The target was a helix-turn-helix domain protein, and the binder was a helical minibinder of 80 residues.

Target sequence: MALKLARIESRLTQKQLADKIGVTQQTIAKWELGVSTPNHFKHMRAIERELNRPIDKLFSDLFCDRKPTA

Starting binder sequence: SRPRKRALLEYFQIMKPLLEELERRGASPASIEEFLEVAGKYWQAVLNGAGLSEEELKRIVEKGRRDAEETVKKIIRRAN

Predicted structure:
């Protein structure tokens, strides 16, 4: 999980990252598990800023939803 | 999907330098929120665009670019 690895490399807990982004710890956990994706540009920008990683390296994990049926 | 992911990345790359310009100019928090609201609207439109062709997604991204640029111009004019 590129997002989780980047967070751990930044020495942040899920709660600490959540506080910095302005979301819940549960939201961070869901993003890291791939069960949801950030739904606002501001969250994506904040993630890039806090983790100091290009968004395109984090992007595949953040948008790694289940494949759509059809 | 691949087209949506490409469109979201393209959109992010367009919006990021516009936001950075506002930050460089010392735009107020209220002005930054105004920009983020515009950026968020078109982010949502692309994200909810399942089933749209890549051409249709690019048109949304282009409209978002134009609206964001106009918003930046408005914010800068107000600050002068």
């Amino acid at each position: 999980m590129a997002l989780k690895l980047a967070r751990i490399e930044s020495r942040l807990t899920q709660k600490q990252l959540a506080d910095k982004i302005g979301v819940t710890q549960q939201t961070i956990a869901k993003w890291e598990l791939g069960v949801s994706t950030p739904n606002h540009f501001k969250h994506m920008r904040a993630i890039e800023r806090e983790l100091n990683r290009p968004i395109d390296k984090l992007f595949s994990d953040l948008f790694c939803d289940r494949k759509p049926t059809a | 999907s691949r087209p949506r992911k490409r469109a979201l990345l393209e959109y992010f790359q367009i919006m990021k330098p516009l936001l950075e310009e506002l930050e460089r100019r010392g735009a107020s928090p209220a002005s930054i929120e105004e920009f983020l609201e515009v950026a968020g609207k078109y982010w949502q439109a692309v994200l909810n665009g399942a089933g749209l062709s890549e051409e249709e997604l690019k048109r949304i991204v282009e409209k978002g670019r134009r609206d964001a640029e106009e918003t930046v111009k408005k914010i800068i004019r107000r600050a002068n």

The site lay in the C-terminal half of the target. It comprised helical residues from F41 to F63, including the charged R45, E48 and R49, and the flanking loop residues T37 to H40, C64 and D65. The binder faced it with helices 1 and 2. All structures and effects described here are model predictions, and none was checked by experiment.

Each trial was built on and compared with the best design up to that point, called the reference. Replacements always refer to binder residues.

## Trial 1: L9F + F12L

With L9F + F12L, predicted affinity decreased, and the starting design remained the reference. In helix 1, L9 had rested against target D56 and F59, while F12 lay among F41, M44, R45, E48 and I55. The variant could not be placed reliably on the target. Leucine may have filled the space at position 12 less well than a ring, but the two replacements could not be separated.

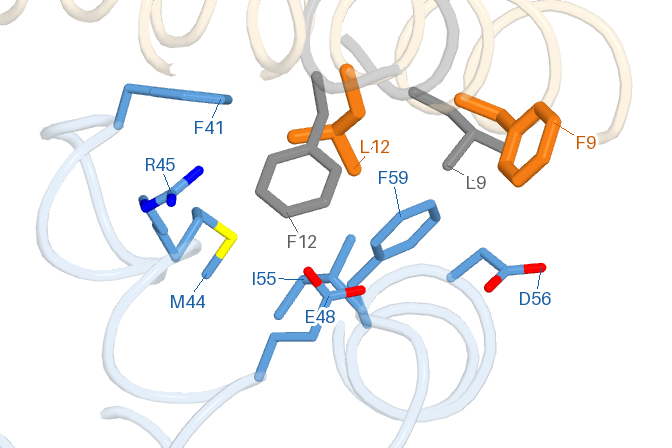
F12L and L9F near target F41, M44, I55 and F59, with old side chains in gray, new ones in orange and target residues in blue. In every panel, a dashed line is a polar contact in that particular model; only those that persist from model to model count as bonds in the text.

## Trial 2: E20F + W43Y

E20F + W43Y lowered predicted affinity and was not kept. E20 in helix 1 had formed a salt bridge with target R45, and W43 in helix 2 had covered N39, H40, F41 and M44. No dependable pose emerged. Losing the charge pair, shrinking the ring, or both could have been responsible.

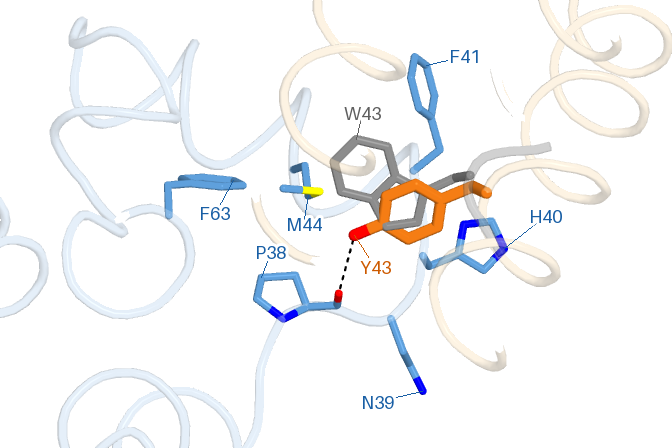
W43Y beside target N39, H40, F41 and M44.

## Trial 3: K16D

Predicted affinity fell with K16D, so the reference was unchanged. The lysine, in helix 1, had lain along target R45 and paired with E48. The variant's position was uncertain, but a short, negative aspartate would be expected to lose that salt bridge and might repel E48.

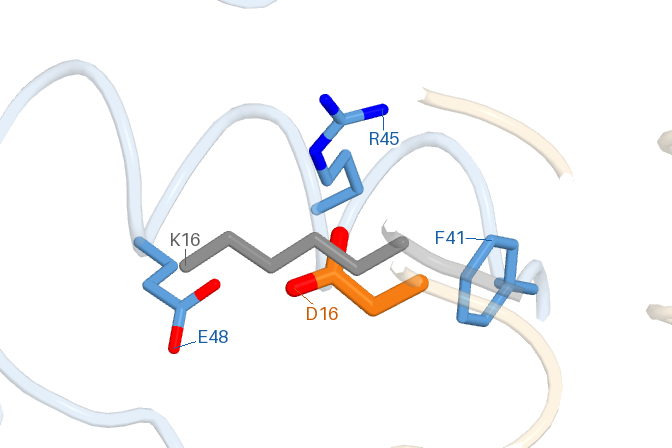
K16D near target R45 and E48.

## Trial 4: F12Y + E23S

For F12Y + E23S, predicted affinity was lower, and the pair was dropped. Tyrosine added a hydroxyl to the ring lying among target F41, M44 and E48. Serine removed the helix 1 carboxylate that had paired with R49. Without a reliable model of the complex, neither replacement could be singled out.

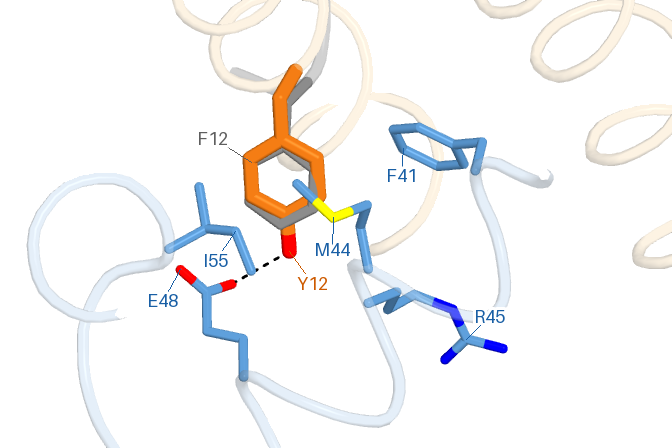
F12Y among target F41, M44, R45, E48 and I55.

## Trial 5: G40R

G40R increased predicted affinity, and the variant became the reference. The glycine in helix 2 had only grazed target F41, whereas arginine reached H40 and lay against it. The long side chain probably added contact surface, and it may also have steadied the helix, since glycine is a poor helix former.

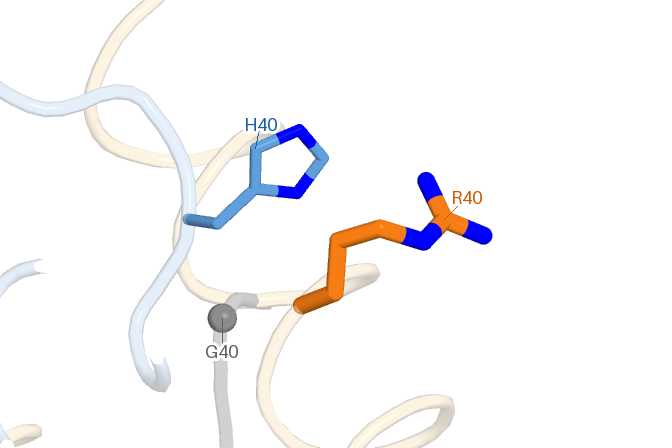
G40R next to target H40.

## Trial 6: F12Y + P17A

Predicted affinity rose sharply with F12Y + P17A, and both were carried forward. Y12 kept the phenylalanine's contacts and added a hydrogen bond to target E48. Position 17 made no lasting contact before or after, but removing a proline may have made helix 1 more regular. Elsewhere, binder R2 gained a salt bridge with D65 and K5 bonded to the backbone of C64, while L9 left I55.

F12Y had also been part of the decrease in trial 4, so its partner replacement or the intervening G40R probably mattered. The gain could not be credited to tyrosine alone.

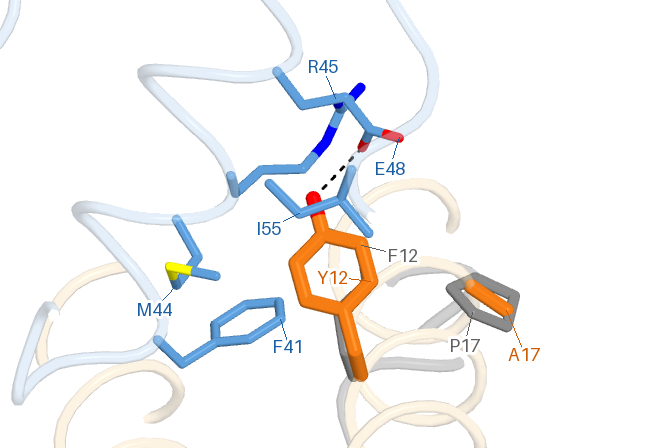
F12Y and P17A, shown with target F41, M44, R45, E48 and I55.

## Trial 7: W43F + K63E

W43F + K63E caused a large decrease in predicted affinity and was discarded. Phenylalanine still touched target N39, H40, F41 and M44, but lost the tryptophan's hydrogen bond to the P38 backbone and its reach to F63. Binder position 63, in helix 3, had no steady contact with the target in either form. The smaller ring, lacking the indole NH, was the likelier cause, in line with trial 2, though it was not tested alone.

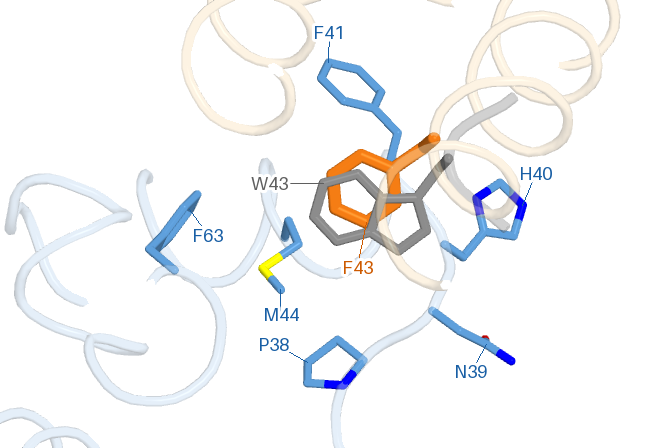
W43F with target P38, N39, H40, F41, M44 and F63.

## Trial 8: L9F + Y11V

Predicted affinity was higher with L9F + Y11V, which gave a new reference. F9 touched target D56 and F63, as leucine had in the preceding reference, and position 11 stayed out of the interface. Binder L19 gained contact with F41 and W43 with L62, while K5 stopped packing against C64 and E33 lost a salt bridge to K42.

A larger ring against F63 may have helped, but the contacts did not clearly explain the gain. The result did suggest that F12L had been the costly part of trial 1.

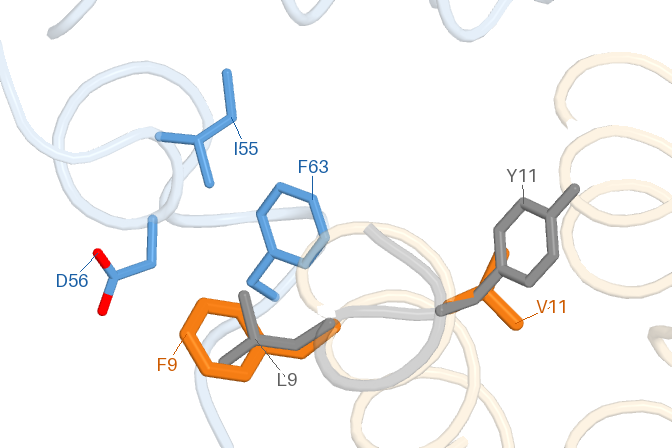
L9F and Y11V, shown with target I55, D56 and F63.

## Trial 9: K16Y + L36E

With K16Y + L36E, predicted affinity fell steeply, and the reference stood. Y16 removed a like-charge approach to target R45 and hydrogen bonded to R49, but gave up the E48 salt bridge. In helix 2, L36 had lain on F41 and K42; glutamate bonded to their backbone and packed against H40 and F41. Binder K5 also lost its backbone bonds to D61 and C64. The new polar contacts apparently did not make up for these losses and for placing a charge against F41.

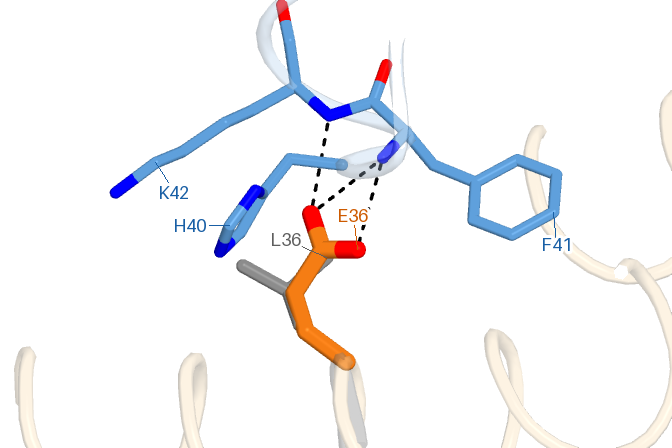
L36E by target H40, F41 and K42, with the old binder overlaid on the new pose.

## Trial 10: K5A + L19K

Predicted affinity was much lower for K5A + L19K, and neither was retained. K5, near the start of helix 1, had bonded to the backbone of target D61 and C64 and lain across L62 and F63. Alanine kept only L62. At position 19, lysine lost the leucine's contact with F41. The binder shifted and its L8 came away from L62 and F63, suggesting that one or both original residues had helped hold helix 1 in place.

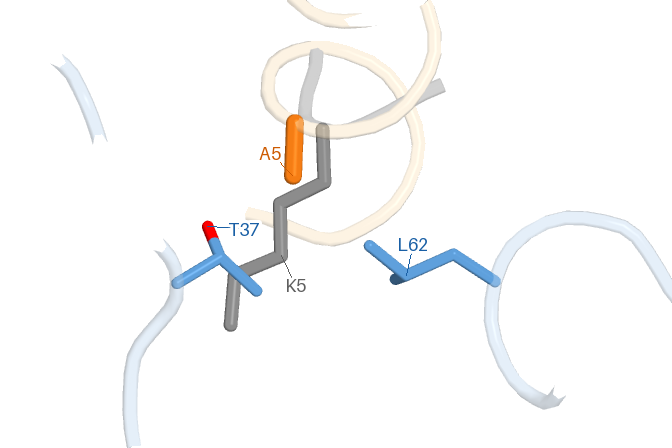
K5A with target T37 and L62, the old binder superimposed on the new pose.

## Trial 11: Y12W

Y12W decreased predicted affinity, so tyrosine stayed. Tryptophan touched the same target residues but made no hydrogen bond to E48, and binder L19 moved from F41 to R45. This single replacement suggested that the hydroxyl and the fit of the ring counted for more than extra aromatic area.

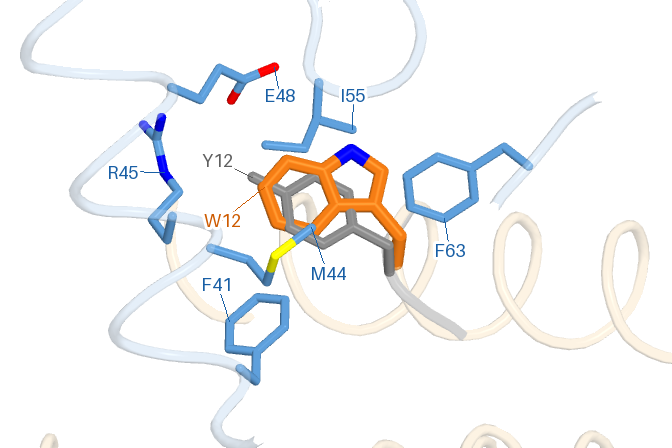
Y12W among target F41, M44, R45, E48 and I55.

## Trial 12: R2K

R2K left predicted affinity about the same, and the reference kept arginine. Both side chains rested on target D65 at the edge of the site, and binder K5 picked up packing against C64. Either long, positive residue seemed to serve there.

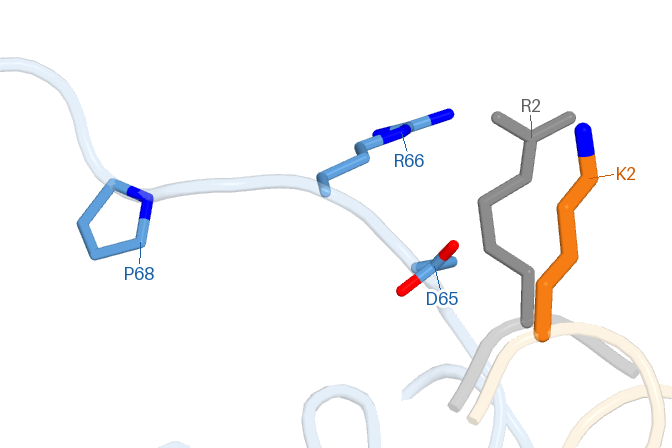
R2K near target D65, R66 and P68.

## Trial 13: K5R + L47F

Predicted affinity decreased markedly with K5R + L47F, which was set aside. R5 preserved the lysine's contacts and added packing on target C64 and a salt bridge to D65. F47, in helix 2, touched T37 and N39 just as leucine had. The contacts did not account for this outcome, and the added salt bridge was no guide to it.

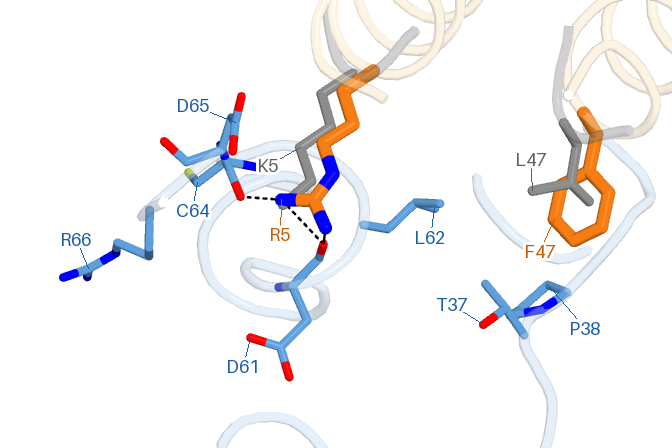
K5R and L47F with target T37, D61, L62, C64 and D65.

## Trial 14: L8F + E23L

L8F + E23L brought a large fall in predicted affinity and was not adopted. L8 in helix 1 had fitted against target L62 and F63, and E23 had paired with R49. The variant had no trustworthy pose. Phenylalanine may have crowded its neighbors, and leucine could not have kept the salt bridge.

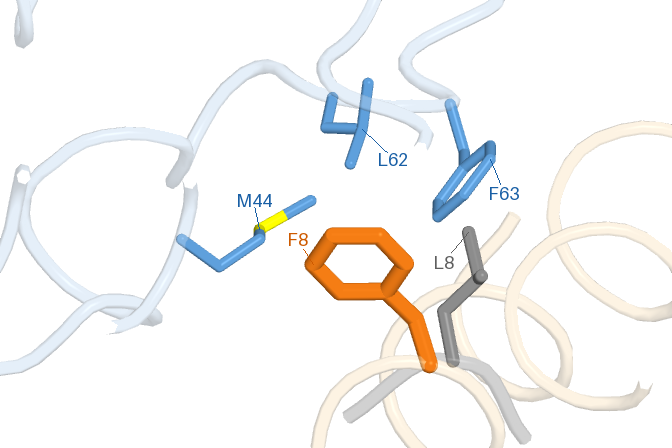
L8F beside target M44, L62 and F63.

## Trial 15: E23W

With E23W alone, predicted affinity was far lower, and glutamate stayed. Again the binder could not be positioned with confidence. A bulky, neutral ring had taken the place of the charged partner of target R49. Loss of that pairing was a plausible common factor with trials 4 and 14, although bulk may have added to the cost here.

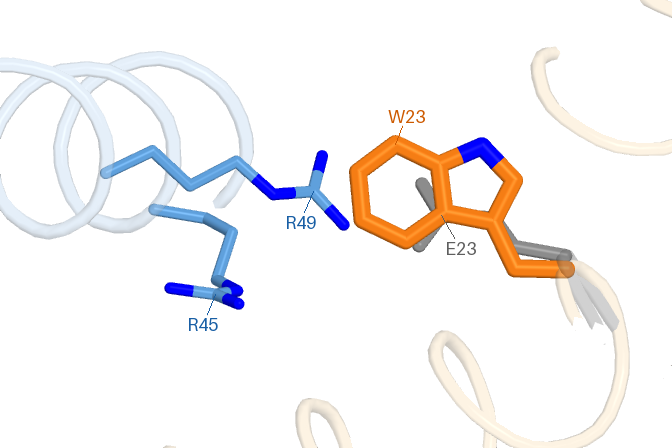
E23W near target R45 and R49, with the variant overlaid on the earlier design's pose.

## Trial 16: Y12D + E20H

Predicted affinity fell a long way with Y12D + E20H, leaving the reference in place. D12 lost the tyrosine's packing and hydrogen bond and set a negative charge near target E48. At binder position 20, histidine lost the R45 salt bridge. Binder L19 and W43 also came off F41, so the disruption appeared to spread to both helices.

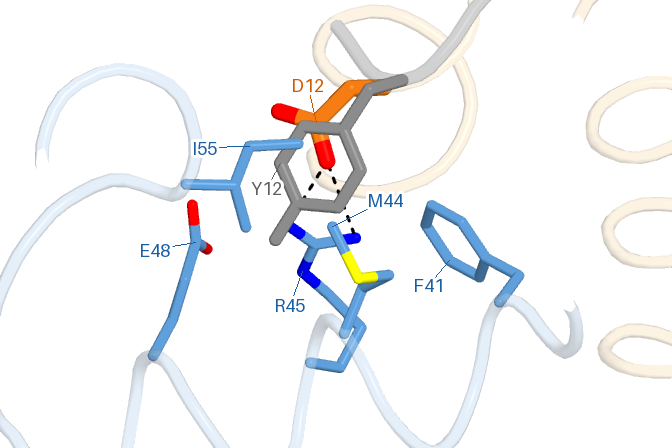
Y12D with target F41, M44, R45, E48 and I55.

## Trial 17: E23I + R40Q

E23I + R40Q lowered predicted affinity and was not carried forward. I23 only brushed target R49. Q40 kept contact with H40 and added hydrogen bonds to the backbone of N39 and F41, while binder W43 traded its backbone bond from P38 to N39. The missing R49 salt bridge fitted the other results at position 23, but the share due to glutamine was unknown.

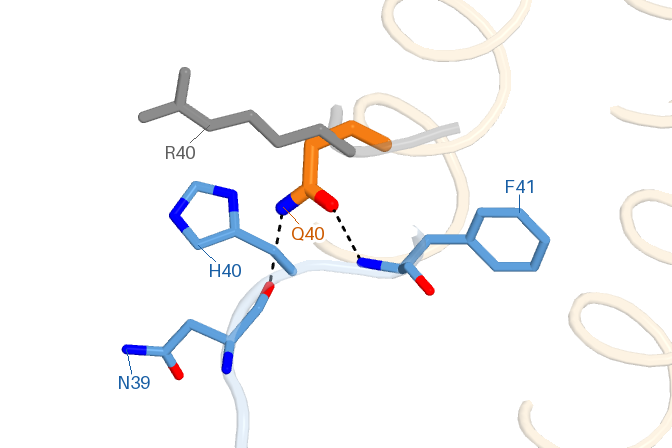
R40Q beside target N39, H40 and F41.

## Trial 18: L19I + L47Y

For L19I + L47Y, predicted affinity decreased, and the reference was retained. I19 lay on target R45 instead of F41, and binder K16 lost its packing on R45. Y47 hydrogen bonded to T37 and spread over P38, N39 and L62, while binder Q44 lost packing on N39. Leaving F41 may have outweighed the new loop contacts, or, as trial 13 also allowed, a ring may have suited position 47 poorly.

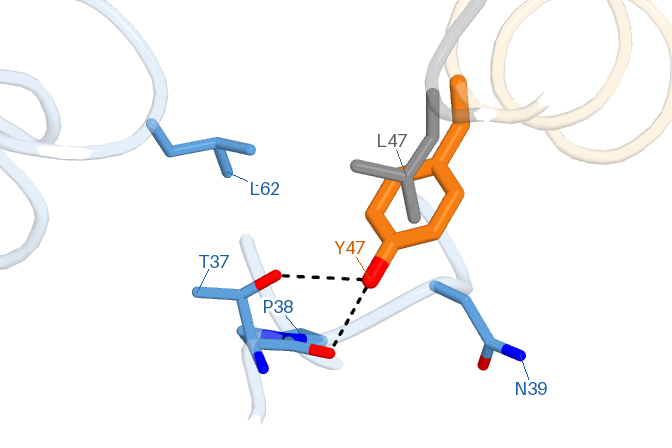
L47Y with target T37, P38, N39 and L62.

## The final design

The best design was the one from trial 8, carrying L9F + Y11V + F12Y + P17A + G40R. Its predicted affinity was much higher than that of the starting design, and its interface was modelled with confidence.

Final binder sequence: SRPRKRALFEVYQIMKALLEELERRGASPASIEEFLEVARKYWQAVLNGAGLSEEELKRIVEKGRRDAEETVKKIIRRAN

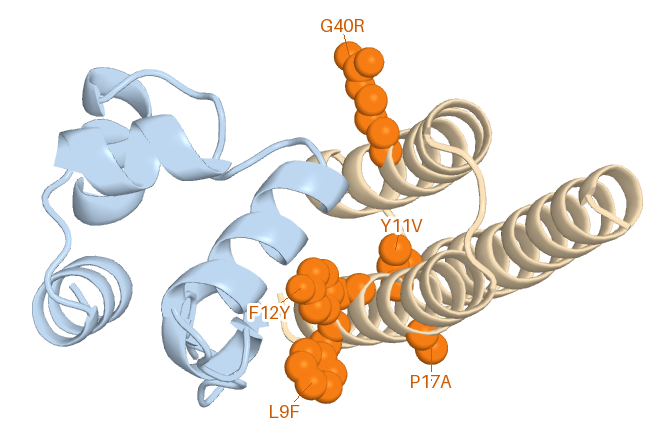
The final complex, with the target in pale blue, the binder in pale orange and side chains that differ from the start as orange spheres.

## What the predictions favored

The predictions favored a hydrophobic center around target F41, M44, L62 and F63. Binder Y12 and W43 carried it, each combining an aromatic ring with a hydrogen bond, to E48 and the P38 backbone respectively. Nonpolar L8, F9, M15, L19, L36 and A39 surrounded them.

Along helix 1, the favored binder matched the target's charges, with K16 facing E48, E20 facing R45 and E23 facing R49. K5 held the backbone of D61 and C64, while position 2 accepted arginine or lysine. On helix 2, arginine was preferred to glycine at position 40, against target H40. The best design also had no proline at position 17, though that effect was never isolated.

The predictions argued against acidic residues near E48, removing the glutamate at 23, and tryptophan at 12. With less certainty, because they came in pairs, they also disfavored smaller rings at 43, charges at 19 or 36, and aromatic residues at 8 or 47. Extra polar contacts did not by themselves signal higher predicted affinity, especially when established contacts were lost.